# Designing a nanobody against acyl carrier protein

The target is acyl carrier protein from Pseudomonadota: MTIDIDELKNLILDAAEKEEPDGGISPDEVLFGEESRLDLDSIDALQISMAIQQRYGIRLSDSKETRRAMASLQSLAAFLSQ

The starting nanobody, numbered sequentially like the target: QVQLQESGGGLVQAGGSLRLSCAASGTLGDHYVMGWYRQAPGKERELVASIFLDFFIDYADSVKGRFTISRDNAKNTVYLQMNSLKPEDTAVYYCAVLLVGAGNPHDRTYYWGQGTQVTVSS

In silico complex, binder last:
Amino acid sequence: MTIDIDELKNLILDAAEKEEPDGGISPDEVLFGEESRLDLDSIDALQISMAIQQRYGIRLSDSKETRRAMASLQSLAAFLSQ
Amino acid sequence: QVQLQESGGGLVQAGGSLRLSCAASGTLGDHYVMGWYRQAPGKERELVASIFLDFFIDYADSVKGRFTISRDNAKNTVYLQMNSLKPEDTAVYYCAVLLVGAGNPHDRTYYWGQGTQVTVSS
């Protein structure tokens, strides 16, 4: 499966009800935590995981797998492409 | 149907510690957020801490560095370790579970516990 990073970005922003920050989101930019510009919380993470399951049919339920996959757009796209 | 049971509240001196527990039962699945909210007399219920899986964690600014949320997935149990307690932390503390509908990530359902009183004396 080939993943469109821009589609993935928009899916994440829509699920979290966030606007794209100035300058866009770099593929390697961290998505969660205090280093992130997106101000995503645990509820956003739940909503994003369910949106990913709905769009791509892939369930993010393992904590270690999810933490690695959700680090950036690039890591998430790579995980979903498997 | 989800049922929640809080425990661990009580009366404590300022600077003290308490550990709250919340056990969840019923139809949960594995995609839910657990959290703690509190409500002081005359105030709105506010988020204290929430956790998704075991590492997407959020805290209210007023409790950062003093409170720690953790989760035991094997028991569907969430804990709130409250250190350095202040009289301002006095409130009824509610455990909550948030579920999201499978067909619509914005379709939210909250389940609430009965609440446990925390009173911090000066």

All structures and outcomes here are computed predictions, not measurements.

## What do aspartate 54 to leucine and phenylalanine 55 to leucine do?

Computed binding barely moves, so the starting design remains the running best. In the nanobody's CDR2 loop, Leu54 trades a hydrogen bond to target Ser63 for contact with Asp62. Leu55 still reaches the target's Thr66 and Arg67, suggesting that a ring is optional there.

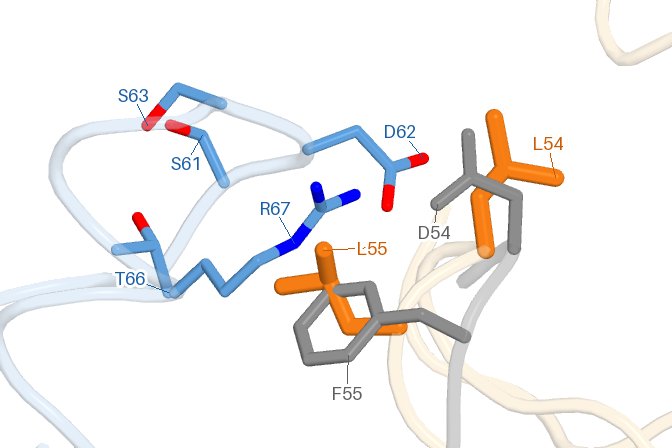
Aspartate 54 and phenylalanine 55 to leucine near target Asp62, Ser63, Thr66 and Arg67, with old side chains gray, new ones orange and target residues blue. The close-ups each come from a single predicted structure, whose polar contacts are dashed; the text goes by what most predictions agree on, which may be fewer bonds.

## What about phenylalanine 52 to threonine, leucine 53 to alanine and tyrosine 110 to histidine?

This design is predicted to bind far more weakly, and it cannot be placed reliably on the target. The nanobody's Phe52, in CDR2, had covered target Ser42, Ala45, Leu46 and Ser49. Shrinking it and its neighbor plausibly removes a central support.

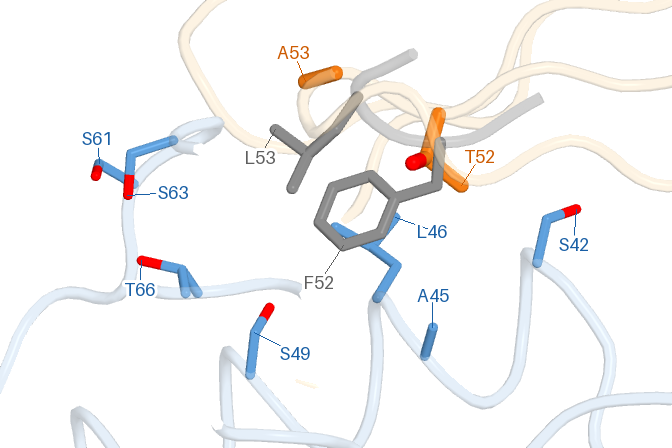
Phenylalanine 52 to threonine and leucine 53 to alanine, near target Ala45, Leu46 and Ser63.

## How do phenylalanine 56 to tyrosine, glycine 101 to leucine and glycine 103 to serine fare?

They are predicted to be harmless, but bring no gain. The nanobody's Tyr56 keeps most of the old ring's partners, losing target Met70. In CDR3, Leu101 only grazes the target, and Ser103 gives up a backbone hydrogen bond to target Gln54.

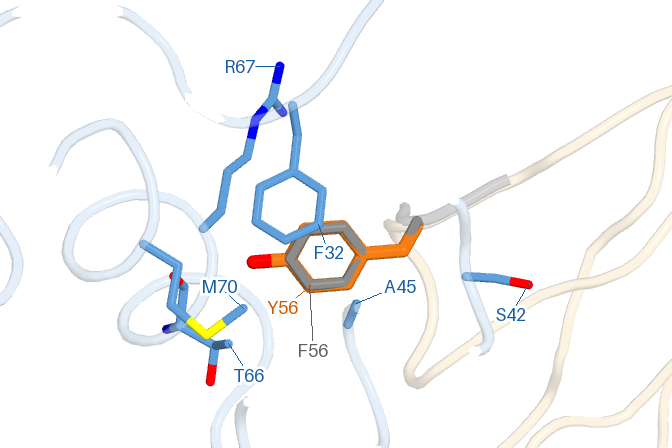
Phenylalanine 56 to tyrosine, beside target Phe32, Ala45 and Met70.

## What follows from aspartate 54 to glycine, phenylalanine 55 to tyrosine and proline 105 to serine?

Computed binding holds steady. The nanobody loses its hydrogen bond to target Ser63, while Tyr55 makes one to the backbone of target Ser61. In CDR3, Ser105 lets go of target Gln47. The gains and losses may cancel.

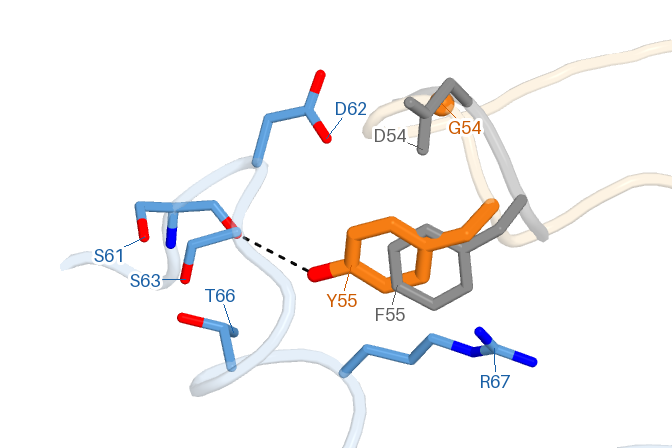
Aspartate 54 to glycine and phenylalanine 55 to tyrosine, near target Ser61, Asp62 and Arg67.

## And aspartate 30 to glutamate with phenylalanine 52 to leucine?

Computed binding goes down. In CDR1, Glu30 preserves the salt bridge to target Arg59, although neighboring His31 loses its hold on that arginine. The nanobody's Leu52 keeps target Ala45 and Leu46 but misses Ser42 and Ser49, so a greasy side chain may not be enough without the ring's breadth.

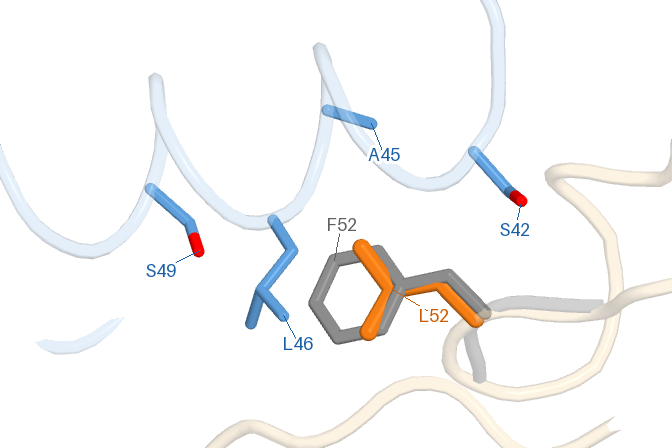
Phenylalanine 52 to leucine, facing target Ser42, Ala45, Leu46 and Ser49.

## What comes of phenylalanine 52 to serine, phenylalanine 56 to glutamate and valine 100 to phenylalanine?

The trio is predicted to be very harmful, leaving no trustworthy model of the complex. Two CDR2 rings give way to polar groups, one a charge where target Phe32 and Met70 offer a greasy surface. The added CDR3 bulk could also contribute.

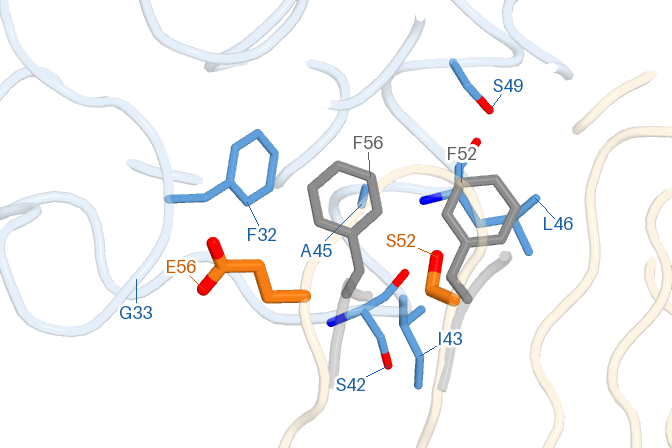
Phenylalanine 52 to serine and phenylalanine 56 to glutamate, laid onto the earlier pose near target Phe32, Ala45 and Leu46.

## How about phenylalanine 56 to leucine, leucine 98 to methionine and tyrosine 110 to tryptophan?

Predicted binding is about the same. The nanobody's Leu56 touches fewer residues but retains target Phe32 and Ala45. In CDR3, Met98 keeps leucine's contacts with target Ile43 and Leu46, and Trp110 settles against Ile43. These hydrophobic swaps appear tolerated.

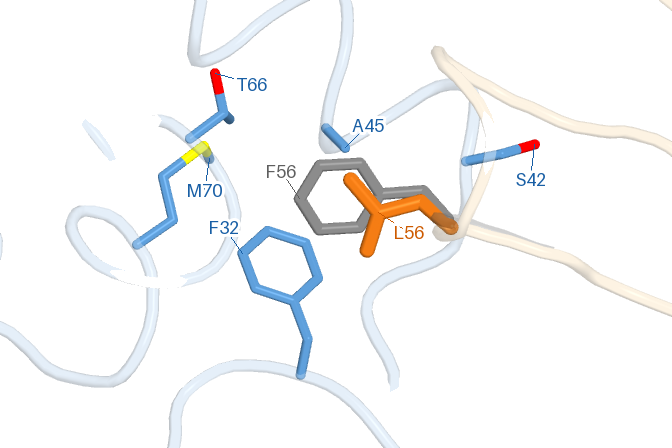
Phenylalanine 56 to leucine, beside target Phe32 and Ala45.

## What happens with isoleucine 51 to serine and proline 105 to leucine?

Computed binding goes up, making this the running best. The nanobody's Leu105 keeps the backbone hydrogen bond to target Gln47 and now rests on Met50 and Ala51, a nonpolar helix surface that suits leucine. Its position 51 hardly meets the target either way, so Leu105 is the likelier, though unproven, cause.

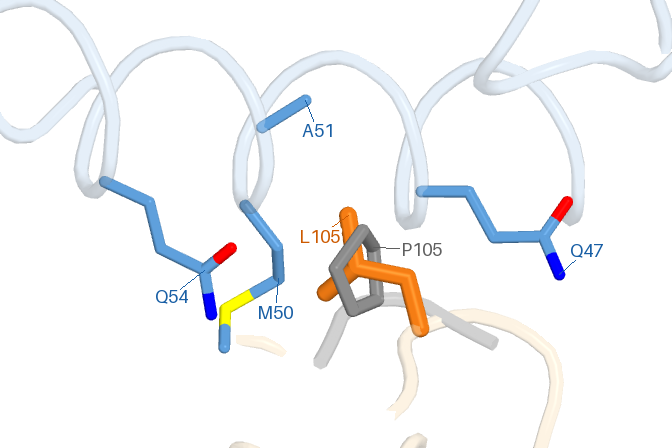
Proline 105 to leucine, near target Gln47, Met50 and Ala51.

## What do phenylalanine 55 to glycine, aspartate 58 to asparagine and leucine 105 to tyrosine bring?

Computed binding drops sharply, and no dependable pose emerges. The nanobody's Phe55 had touched target Arg67, Asp58 had hydrogen-bonded to Ser42, and Leu105 had lain on Met50 and Ala51. Disturbing any of these could be responsible.

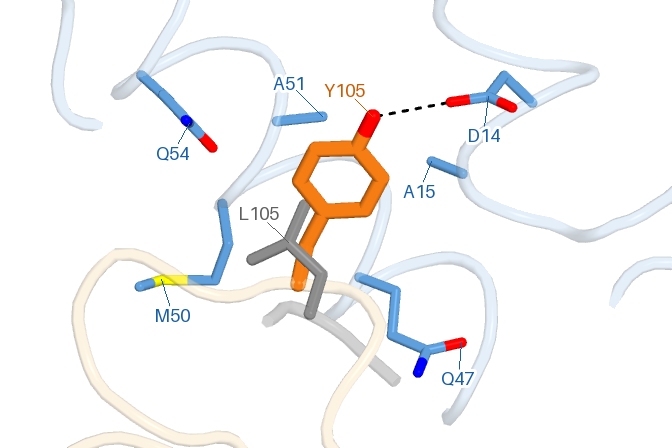
Leucine 105 to tyrosine, near target Met50, Ala51 and Gln54.

## How do aspartate 30 to tyrosine, histidine 31 to tyrosine and serine 50 to methionine play out?

The design is predicted to bind more tightly and becomes the running best. In CDR1, Tyr30 leans on target Arg59 in place of the salt bridge, while Tyr31 spans target Leu46, Ser49, Met50 and Gln53. Both hydrogen-bond to the backbone of target Leu60. The nanobody's Met50 exchanges a hydrogen bond for packing against target Asp41, Ser42 and Ile43. Broader coverage seems to outweigh the lost polar links.

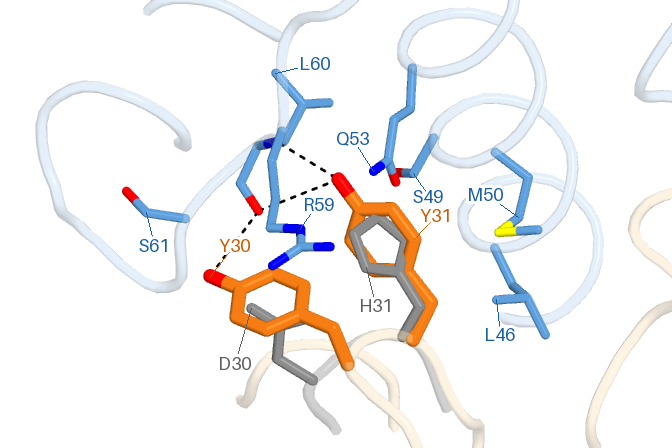
Aspartate 30 and histidine 31 to tyrosine, near target Leu46, Met50, Arg59 and Leu60.

## What about phenylalanine 52 to asparagine, leucine 53 to methionine and leucine 105 to tyrosine?

Predicted binding weakens greatly. The nanobody's Tyr105 adds contacts, including a hydrogen bond to target Asp14, and Met53 keeps target Asp62. But Asn52 no longer covers target Ala45 or Ser49. Losing the ring is a likely cause, though tyrosine's bulk may also matter.

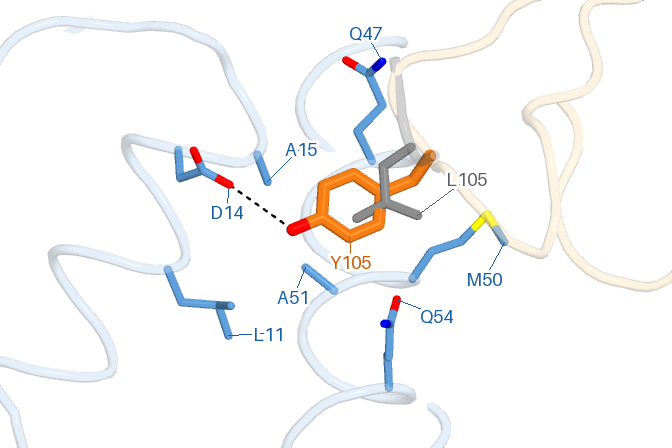
Leucine 105 to tyrosine, near target Asp14, Ala15, Met50 and Gln54.

## Where do phenylalanine 52 to proline, aspartate 58 to threonine and tyrosine 110 to glutamine lead?

Computed binding falls steeply, and the nanobody's placement becomes uncertain. Its Phe52 and Asp58 both met target Ser42, whereas Tyr110 was peripheral, so the two CDR2 mutations are the stronger suspects.

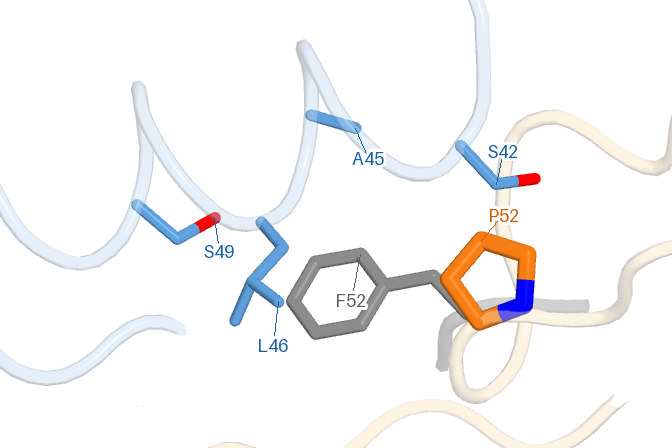
Phenylalanine 52 to proline, laid onto the earlier pose by target Ser42, Ala45, Leu46 and Ser49.

## What do aspartate 54 to glutamine, phenylalanine 56 to isoleucine and leucine 98 to valine do?

Together they are predicted to be helpful, giving a new running best. The nanobody's Gln54 removes a negative charge beside target Asp62 and hydrogen-bonds to it through the backbone, plausibly relieving repulsion. Its Ile56 retains target Phe32, Ala45 and Met70, while Val98 withdraws from target Ile43.

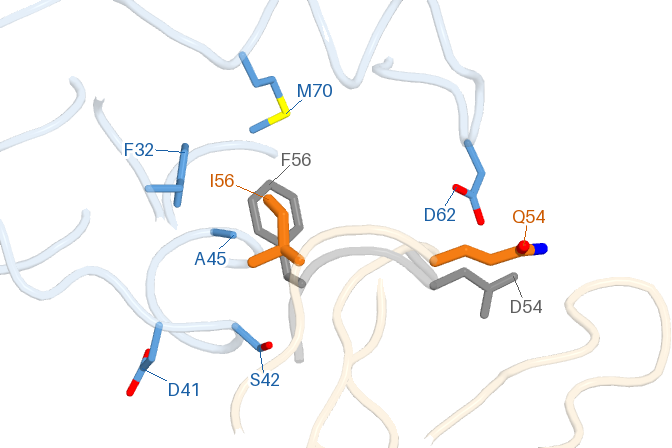
Aspartate 54 to glutamine and phenylalanine 56 to isoleucine, near target Phe32, Ala45, Asp62 and Met70.

## And isoleucine 56 to serine with leucine 105 to glutamate?

This pair is predicted to bind more weakly. The nanobody's Ser56 gains hydrogen bonds to target Ser42 but leaves Ala45 and Met70, and Glu105 abandons target Met50 and Ala51. The added polar bonds apparently cannot repay the lost hydrophobic packing.

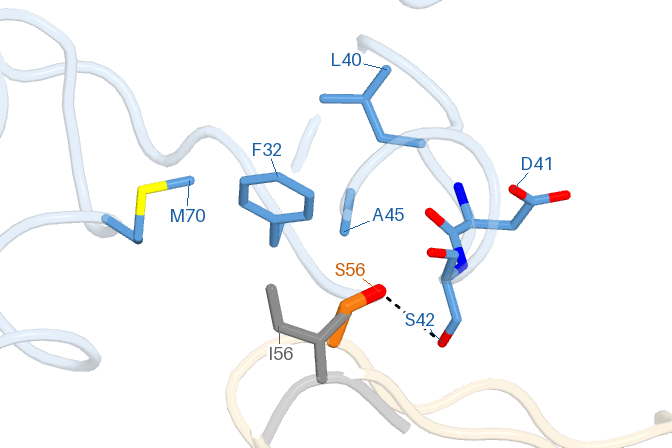
Isoleucine 56 to serine, near target Phe32, Ser42, Ala45 and Met70.

## What comes of tyrosine 32 to leucine, valine 100 to isoleucine and leucine 105 to phenylalanine?

Computed binding goes down a long way. The nanobody's Leu32 gains target Leu46 and Ile100 keeps valine's partners, but Phe105 shifts from target Met50 toward Gln54. Meanwhile the nanobody's Tyr31 loses target Leu46, Ser49 and Met50, suggesting that the mutations unseat this neighbor.

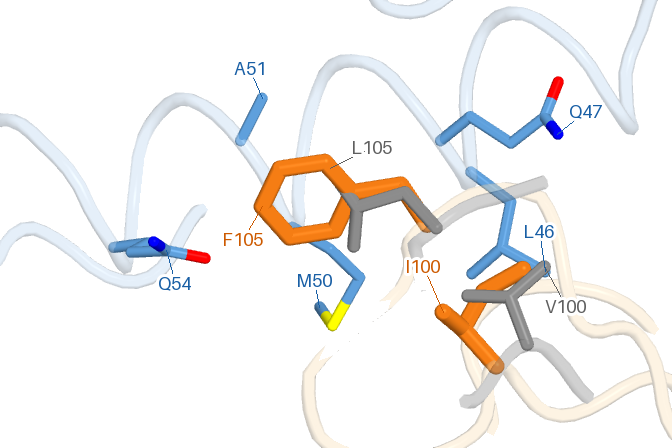
Valine 100 to isoleucine and leucine 105 to phenylalanine, near target Leu46, Met50 and Gln54.

## How do tyrosine 31 to leucine, phenylalanine 52 to proline and leucine 53 to phenylalanine fare?

They are predicted to be harmful. The nanobody's Leu31 retains only target Leu46, and Pro52 only Ser42. Its Phe53 spreads over target Leu60, Ser61, Asp62 and Met70, which may partly offset the two missing rings.

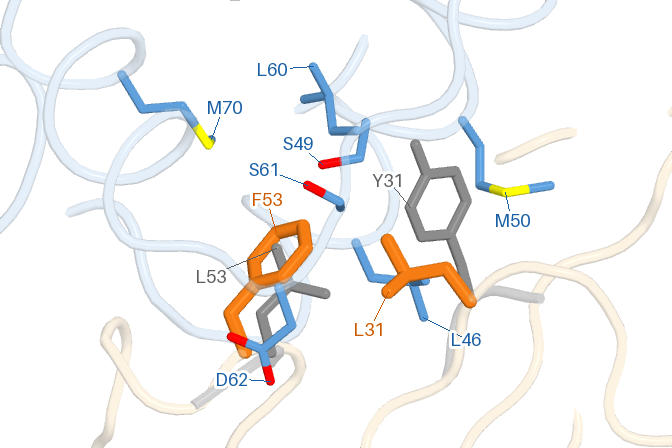
Tyrosine 31 to leucine and leucine 53 to phenylalanine, near target Leu46, Leu60 and Met70.

## What follows from glutamine 54 to arginine, valine 100 to leucine and alanine 102 to serine?

Computed binding is essentially unchanged, so the running best stands. The nanobody's Arg54 forms a salt bridge with target Asp62 and Leu100 adds target Gln47, but Ser102 loses a backbone hydrogen bond to target Gln54. Opposite charges alone do not guarantee a predicted gain.

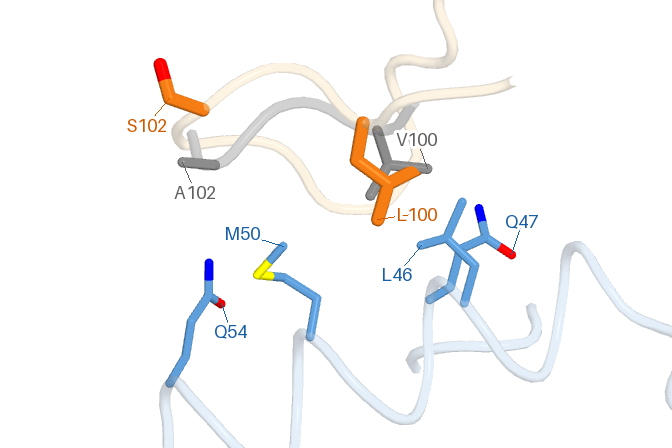
Valine 100 to leucine and alanine 102 to serine, near target Leu46, Gln47, Met50 and Gln54.

## What happens with serine 51 to glutamine and leucine 105 to lysine?

The pair is predicted to be harmless, without improving on the running best. The nanobody's position 51 still just brushes target Ser42. Its Lys105 leaves target Met50 and Ala51 but forms a salt bridge with Asp14, which may compensate.

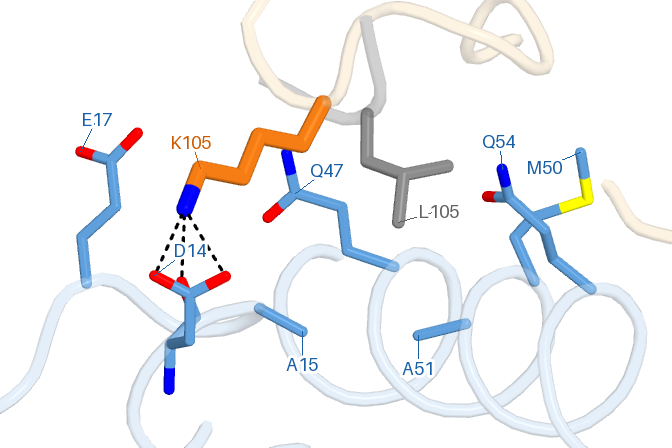
Leucine 105 to lysine, near target Asp14, Gln47, Met50 and Ala51.

## What this target wants from a binder

The best design overall carries Tyr30, Tyr31, Met50, Ser51, Gln54, Ile56, Val98 and Leu105, and is predicted to bind far more tightly than the start.

Its sequence: QVQLQESGGGLVQAGGSLRLSCAASGTLGYYYVMGWYRQAPGKERELVAMSFLQFIIDYADSVKGRFTISRDNAKNTVYLQMNSLKPEDTAVYYCAVVLVGAGNLHDRTYYWGQGTQVTVSS

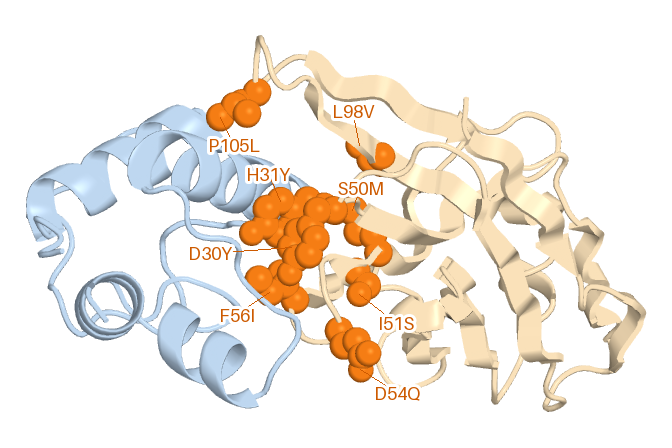
The final complex, with the target pale blue, the nanobody pale orange and mutated side chains as orange spheres.

Mutations always came in groups, so individual roles are inferred. The predictions favor broad coverage of the target helix running from Ser42 to Gln54. On the nanobody, that means phenylalanine at 52, tyrosines at 30 and 31, methionine at 50 and a hydrophobic side chain such as isoleucine at 56. Leucine suits 105, with lysine a tolerated alternative. The predictions also favor keeping the nanobody's Asp58 for its hydrogen bonds to target Ser42, and avoiding a negative charge at 54, beside target Asp62.

The mutations to avoid are those found only in designs with weaker predicted binding, especially any tested replacement of the nanobody's Phe52, serine or glutamate at 56, and an aromatic ring or glutamate at 105.